The target is a metal-dependent transcriptional regulator from Eubacteriales, possibly just one domain of it.

Target sequence: MLSSTVIRYLLTIYRLSPDNRPIPSVFISRQLNVTRSSVAKTLSQLTEENLVEKAHYGKARLSPLGRRLALQYQREQQTFHRLFVQLGLSPQSAEQEAMTVVSALSPEGKQALVALLPHPMPLASGN

Starting binder sequence: SKSPEEIKGEYYLSYLNLRALGFTPEQIVEMSREAVADDDYSEEALEHLRELFAEILEAAANQ

Computed backbone of the complex, before any changes:
């Protein structure tokens, strides 16, 4: 089971670079509000786990495995983001709460929550 | 071995992605300048990047 920190990094890298081009670590640092040294340490750990690939000048991208996992978490994040917006949270708060749910809850807990919810309106048809 | 145009394009795509995540144009230019300082770009690439950042800030001022 992936840690909350790993899930947050995979999602963040995917969202910063959906086409998976290498991205500067400062963008990760600013999105997650963590130090540049923490980002460097975590990216090294993720590279060792074959979830991230390092590039020149401290840039990083997802490995093929990391990208498949990030896409799974991105779908979860979209589901909980829509739920929180429907519950009245601002888009910014919904983003933060969705990240928290996706990264902190077990797969069983997330599945149980989704099973209790009514069918959310699709984002594209909500206009 | 990337051309100045390719480098500029990458920063523009990053700009769009960061906008979608809620950063302001001014925040993105600041972050991008930090990223540029960490790299070893040619003077030609730096000129293209300065033009991009100026265009972003000018567009933001005219909204």
């Amino acid at each position: 089971m992936l840690s909350s920190t790993v899930i947050r990094y995979l999602l963040t890298i995917y969202r910063l670079s959906p086409d998976n081009r290498p991205i500067p670590s400062v963008f990760i640092s600013r999105q997650l509000n963590v130090t540049r040294s923490s980002v460097a340490k975590t990216l090294s750990q993720l590279t060792e786990e074959n979830l991230v690939e390092k590039a020149h000048y401290g840039k990083a991208r997802l490995s093929p495995l990391g990208r498949r996992l990030a896409l799974q978490y991105q779908r979860e994040q979209q589901t909980f983001h829509r739920l929180f917006v429907q519950l009245g949270l601002s888009p910014q708060s919904a983003e933060q709460e969705a990240m928290t749910v996706v990264s902190a809850l077990s797969p069983e807990g997330k599945q149980a929550l989704v099973a209790l919810l009514p069918h959310p309106m699709p984002l594209a048809s909500g206009n | 071995s990337k051309s100045p145009e390719e480098i500029k394009g990458e920063y523009y795509l990053s700009y769009l992605n960061l906008r979608a995540l809620g950063f302001t144009p001014e925040q993105i230019v600041e972050m991008s300048r930090e990223a540029v300082a960490d790299d070893d770009y040619s003077e030609e690439a730096l000129e293209h990047l300065r033009e991009l950042f100026a265009e972003i800030l000018e567009a933001a001022a005219n909204q």

Every structure and outcome here comes from computer prediction, with nothing measured in the lab.

Step 1 makes E10Q, N17S and D38E in the starting binder, the first baseline. E10 lies against target R21, N17 touches target L16 and hydrogen bonds to its backbone, and D38 forms a salt bridge with target R36. The modelled interface deteriorates, and the edits are dropped. The binder adopts a different pose, with Q10 hydrogen bonding to the backbone of target T47, S17 bonding to target E49, and E38 meeting target P64 and R68. With everything relocated, no single edit can be blamed.

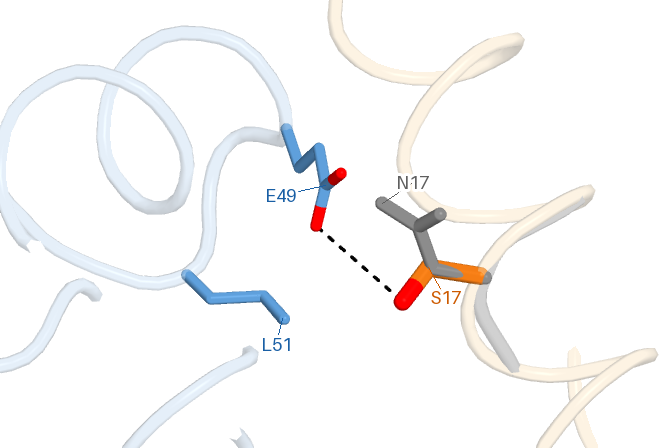
N17S near target E49 and L51, with the old binder laid onto the new pose; in close-ups the old side chain is gray, the new one orange and target residues blue. Only one of the repeated predictions is pictured each time, with dashes for its possible hydrogen bonds; the text follows the consensus of the predictions, so the two can differ.

Step 2 tries L21P, M31E and D40R. L21 in helix 1 rests on target R15 and L16, M31 in helix 2 on target F27 and R30, and the loop residue D40 on target Y57. Predicted binding is sharply reduced, and no reliable pose emerges. Proline could disrupt the helix, and glutamate puts a charge against an aromatic ring, though the charge reversal at 40 may also contribute.

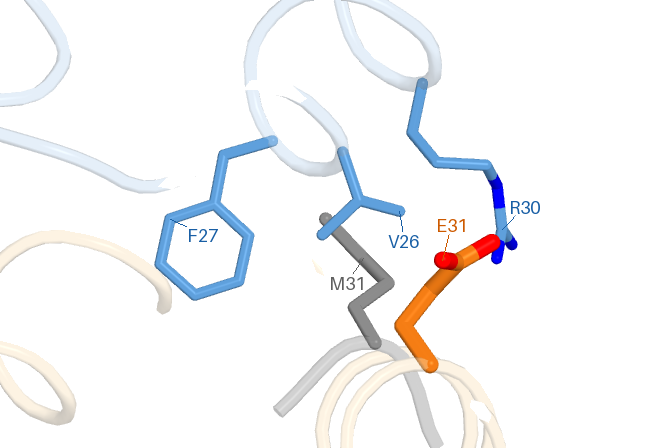
M31E with target V26, F27 and R30, the variant laid onto the earlier pose.

Step 3 combines D38E, D39E and Q63E. D38 pairs with target R36, D39 pairs with target K59 while touching Y57, and the terminal Q63 has no lasting contact. The variant underperforms badly in silico, with its placement left uncertain. Both aspartate edits preserve charge, so side-chain length may matter here, but their effects cannot be separated from each other or from Q63E.

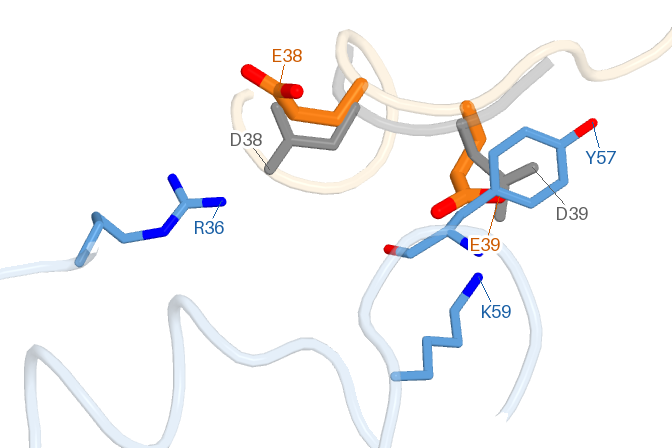
D39E and D38E with target R36, Y57 and K59, the variant laid onto the earlier pose.

Step 4 tests E10Q alone, at the helix 1 residue that lies against target R21. The result is expected to be a much weaker binder, and the model cannot settle on a pose. Glutamine keeps roughly the shape of glutamate but loses its charge, which suggests that attraction to the arginine helps position this helix.

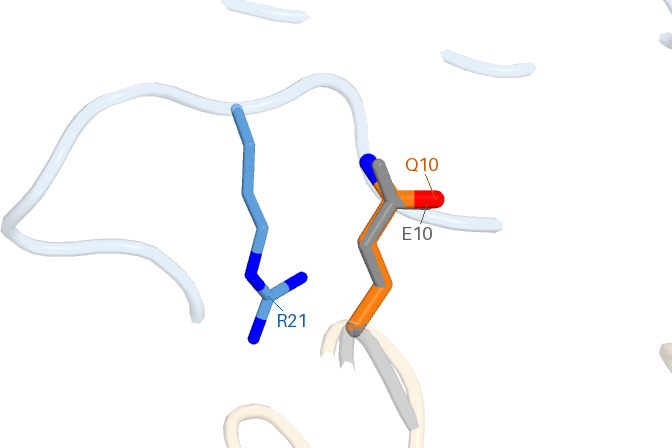
E10Q beside target R21, the variant laid onto the earlier pose.

Step 5 brings K2L, E26P and D38E. Neither K2 near the binder's N terminus nor E26 early in helix 2 makes a persistent contact, while D38 has its salt bridge to target R36. The modelled interface improves greatly, and all three edits enter the baseline. E38 keeps the salt bridge, and L2 and P26 stay off the target. Glutamate generally suits a helix better than aspartate, and proline can stabilize a helix's first turn, so the binder may hold its shape better. The contacts at these positions do not explain the gain, and D38E also appeared in two losing variants.

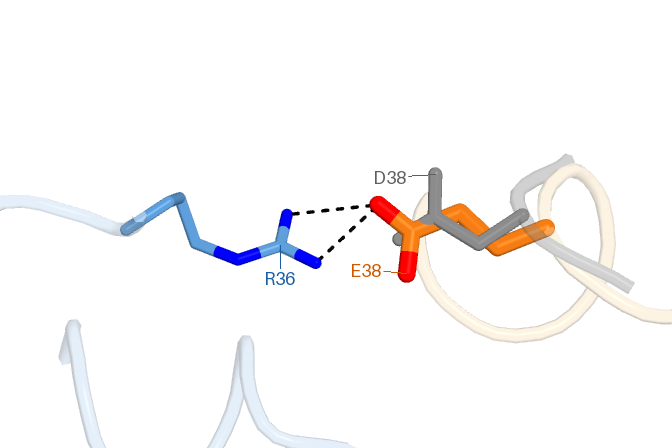
D38E with target R36.

Step 6 makes N17L, F23Q and M31E. In the new baseline, N17 bonds to the backbone of target L16 and touches L16 and P18. The loop residue F23 leans on target R30 and Q31, and M31 covers target F27 and R30. Predicted binding falls steeply, with no dependable pose. Leucine cannot make the side-chain hydrogen bond, and the other edits replace nonpolar contacts with polar groups, so any of them could be responsible.

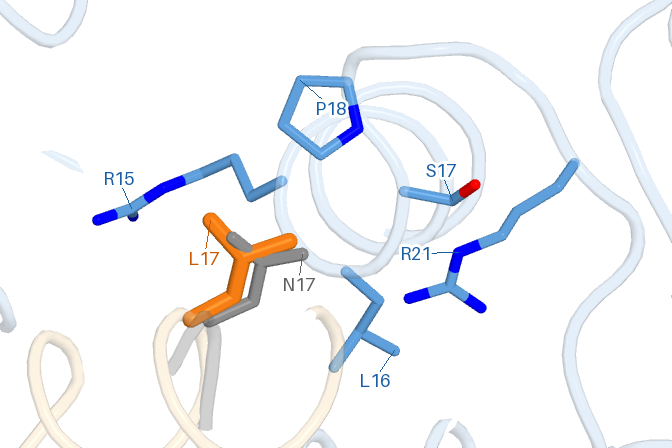
N17L with target R15, L16, S17, P18 and R21, the variant laid onto the earlier pose.

Step 7 tries E30Q, S32V and D40Y. Binder E30 now forms a salt bridge with target R30, S32 grazes target F27, and D40 sits against target Y57. The modelled interface deteriorates markedly. V32 does settle against F27, but Q30 loses its partner and Y40 only brushes Y57. Elsewhere, binder E10 gains a salt bridge to target R21, while S14 and Y41 lose their hydrogen bonds to target R21 and K59, and L18 leaves target L16. The gains apparently cannot make up for such scattered losses.

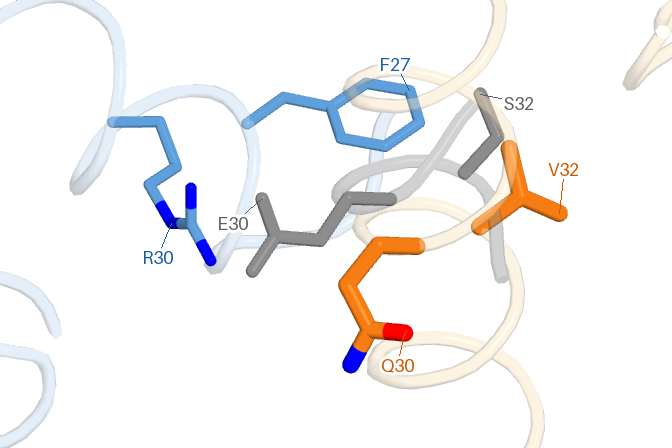
S32V and E30Q with target F27 and R30.

Step 8 introduces A35E, D39E and D40E. A35 in helix 2 sits against target P24, both aspartates touch target Y57, and D39 also pairs with target K59. This variant is expected to be a far weaker binder, and its pose is unresolved. A large charged residue may not fit where alanine sat. D39E has also now featured in two losing combinations, which is suggestive without isolating it.

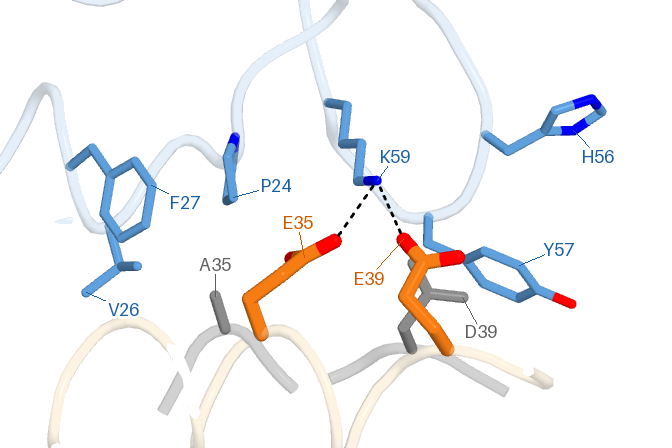
A35E and D39E with target P24, V26, F27, H56, Y57 and K59.

Step 9 changes helix 1 with E10A, Y11M and L18S. E10 contacts target R21, Y11 skims target P24, and L18 nestles against target L16 and F27. The design underperforms by a wide margin in silico. A10 still touches R21, but M11 has no stable contact and S18 hardly reaches its partners. Binder S14 loses target R21 and F27, and Y41 loses its bond to target K59, although M31 gains target V26 and E34 pairs with target R36. Losing both the charge at 10 and the nonpolar bulk at 18 plausibly loosens helix 1.

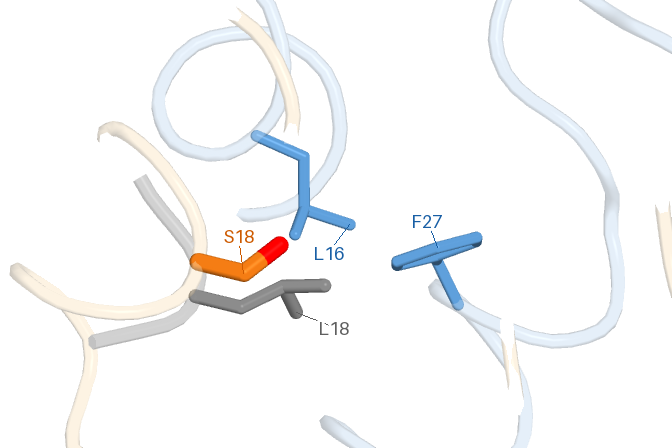
L18S with target L16 and F27.

Step 10 applies E10I, L21N and E30R. The old residues meet target R21, target R15 and L16, and target R30, respectively. Predicted binding is heavily reduced, and the model finds no convincing arrangement. Each edit has a plausible cost: isoleucine removes an acid beside an arginine, asparagine makes a hydrophobic contact polar, and the new arginine would face another positive charge.

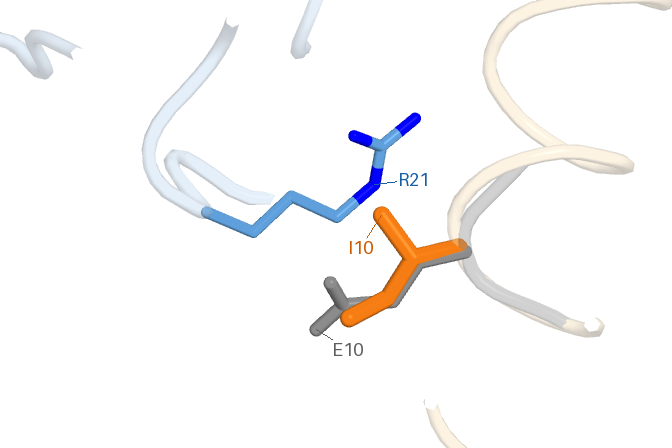
E10I beside target R21, the variant laid onto the earlier pose.

Step 11 is A35V alone, at the alanine lying against target P24. The modelled interface deteriorates severely, leaving no trustworthy pose. Valine is still nonpolar and only modestly larger, so the likely problem is lack of room, perhaps compounded by a branched side chain that suits helices poorly. Crowding would also fit the result with A35E.

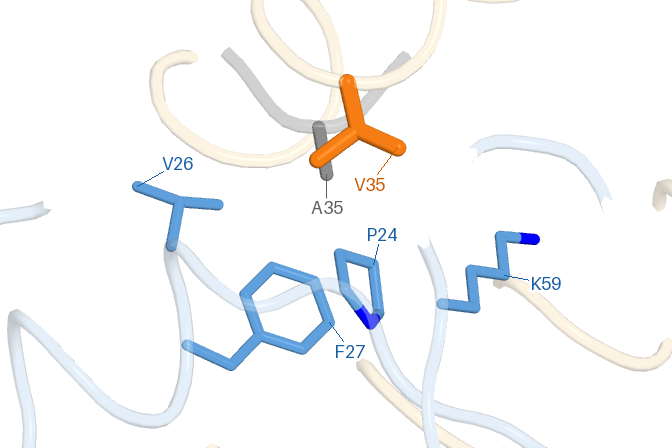
A35V with target P24, V26, F27 and K59.

Step 12 makes L13Q in helix 1, where leucine only lightly touches target D19 and R21. The variant is expected to be a much weaker binder. Q13 makes no lasting contact, and the interface rearranges. Binder E10 and S14 let go of target R21, and E10 pairs with target K59 as D39 loses that salt bridge. Binder L2 and I7 pick up target H56 and Y57. A nonpolar residue at 13 may help hold helix 1 in register despite its slight direct contact.

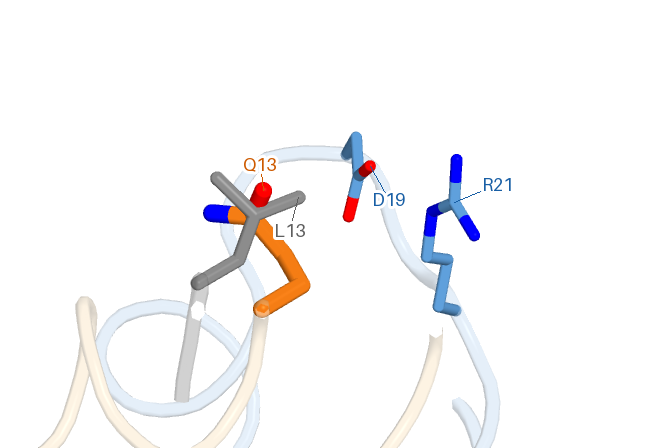
L13Q with target D19 and R21.

Step 13 combines E10Q, E30L and A35Q. E10 lies against target R21, E30 pairs with target R30, and A35 meets target P24. The variant badly underperforms the baseline in silico and cannot be placed reliably. That agrees with the earlier results for neutralizing position 10 and enlarging position 35, so it says little about E30L itself.

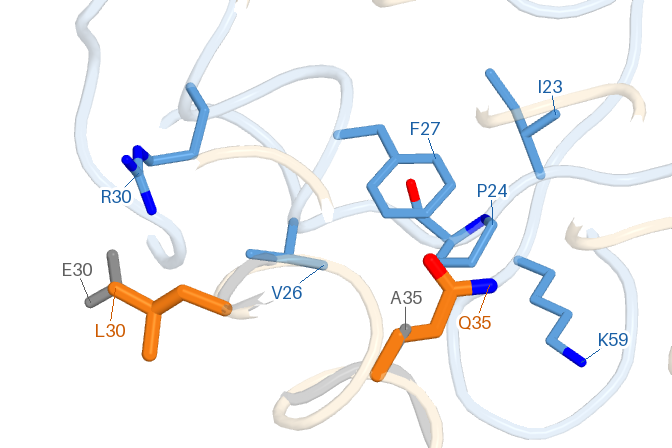
A35Q and E30L with target I23, P24, V26, F27, R30 and K59, the variant laid onto the earlier pose.

Step 14 tests E34A, at a helix 2 glutamate that rests on target V26. Predicted binding drops a long way. A34 only grazes target V26 and R30, and helix 1 changes partners. Binder E10 moves from target R21 to K59, S14 loses target R21 and F27, and I7 and Y11 pick up target Y57 and P24. The glutamate's reach, its charge near the target's arginines, or both probably help fix the binder's orientation.

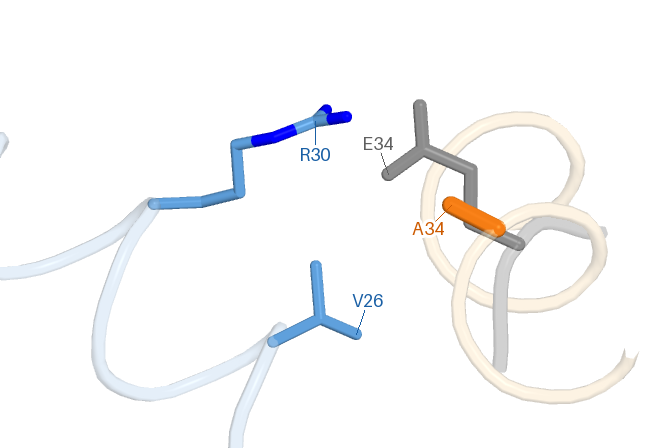
E34A with target V26 and R30.

Step 15 makes L13I, again replacing the leucine that brushes target D19 and R21. Predicted binding is essentially unchanged, so the baseline keeps leucine. I13 sits more firmly against R21, with no clear benefit. Taken with L13Q, this suggests that hydrophobic character matters more here than exact shape.

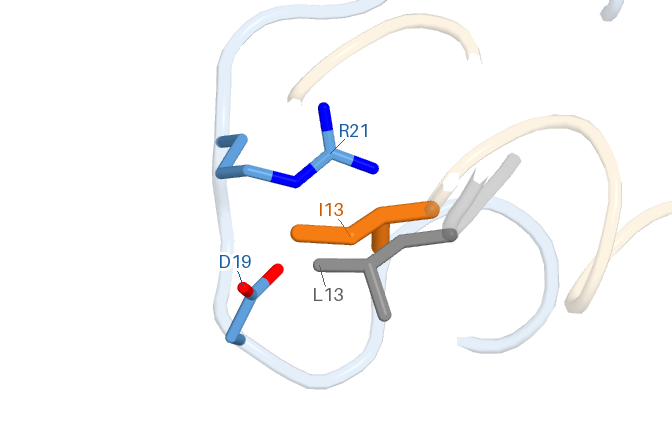
L13I with target D19 and R21.

Step 16 tries N17Q, S32E and E34R. N17 bonds to the backbone of target L16 and touches P18, S32 skims target F27, and E34 rests on target V26. The modelled interface deteriorates sharply, and no well-defined pose remains. Glutamine may be too long for the backbone bond, E32 brings charge near an aromatic ring, and R34 adds positive charge near target R30 and R36. Their shares of the loss are unknown.

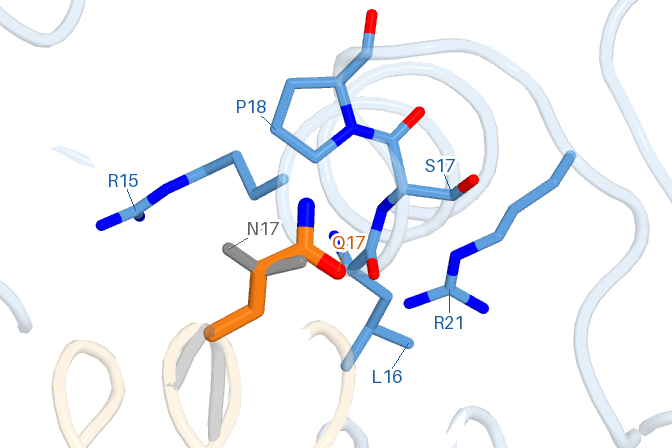
N17Q with target R15, L16, S17, P18 and R21, the variant laid onto the earlier pose.

Step 17 makes N17S alone, replacing the asparagine that touches target L16 and P18 and bonds to the L16 backbone. The variant outperforms the baseline in silico, and the edit is carried forward. Binder S17 hydrogen bonds to the backbones of both target R15 and L16, and still rests against L16. A short hydroxyl side chain seems to fit this stretch of backbone better. The same edit lost in step 1, but there it came with E10Q, which is damaging by itself, and the binder sat in a different pose.

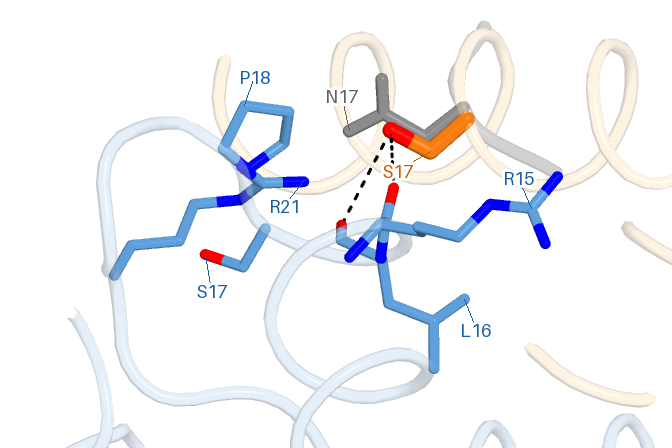
N17S with target R15, L16, S17, P18 and R21.

Step 18 tests L18F, at the leucine lying against target L16 and F27. The result is expected to be a far weaker binder, with no credible pose, and the edit is dropped. The rigid ring is probably too bulky for this space. Since serine hardly reached these partners in step 9, the position appears to need a medium-sized hydrophobic side chain.

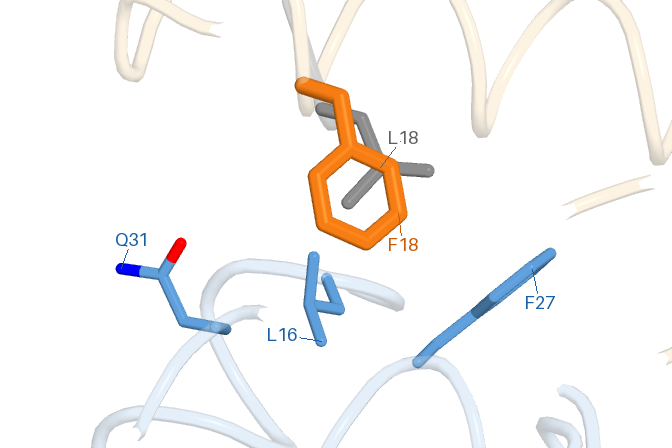
L18F with target L16, F27 and Q31.

The best design is the step 17 baseline, carrying K2L, N17S, E26P and D38E. Its interface is predicted with confidence, and it is expected to be a much stronger binder than the starting design.

Final binder sequence: SLSPEEIKGEYYLSYLSLRALGFTPPQIVEMSREAVAEDDYSEEALEHLRELFAEILEAAANQ

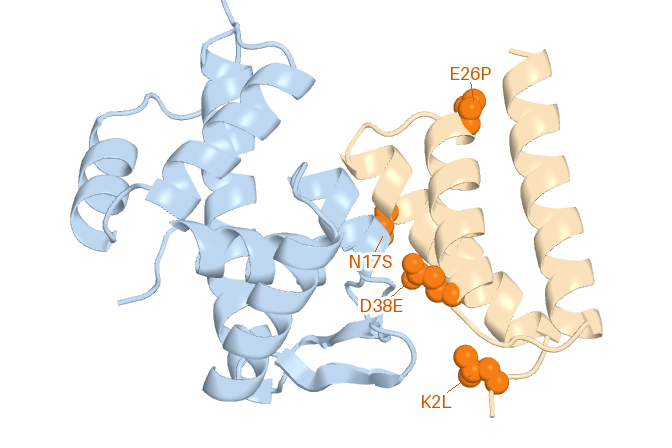
The whole final complex, with the target pale blue, the binder pale orange and the side chains that differ from the start as orange spheres.

For this target, the predictions favor a closely fitted nonpolar center surrounded by acidic and hydrogen-bonding side chains. Binder L18, L21, F23, M31 and A35 cover target L16, P24 and F27 and the neighboring R15, R30 and Q31. Size appears critical, with leucine preferred at 18 and alanine at 35. Position 13, at the edge, accepts leucine or isoleucine.

The favored polar contacts come from small serines on helix 1, with binder S14 bonding to target R21 and S17 to the backbones of target R15 and L16. Acids face the target's positive charges: binder E10 lies against target R21, E30 pairs with R30, E34 and E38 with R36, and D39 with K59. Binder E34 also rests on target V26, while in the loop D39 and D40 touch target Y57 and Y41 bonds to target K59.

Single edits argue most clearly against neutralizing E10, trimming E34, making position 13 polar, or enlarging 18 or 35. Polar residues at 21, 23 or 31, the loss of the acid at 30, and replacements for D39 or D40 also look unfavorable in the predictions, though they were tested only in combinations.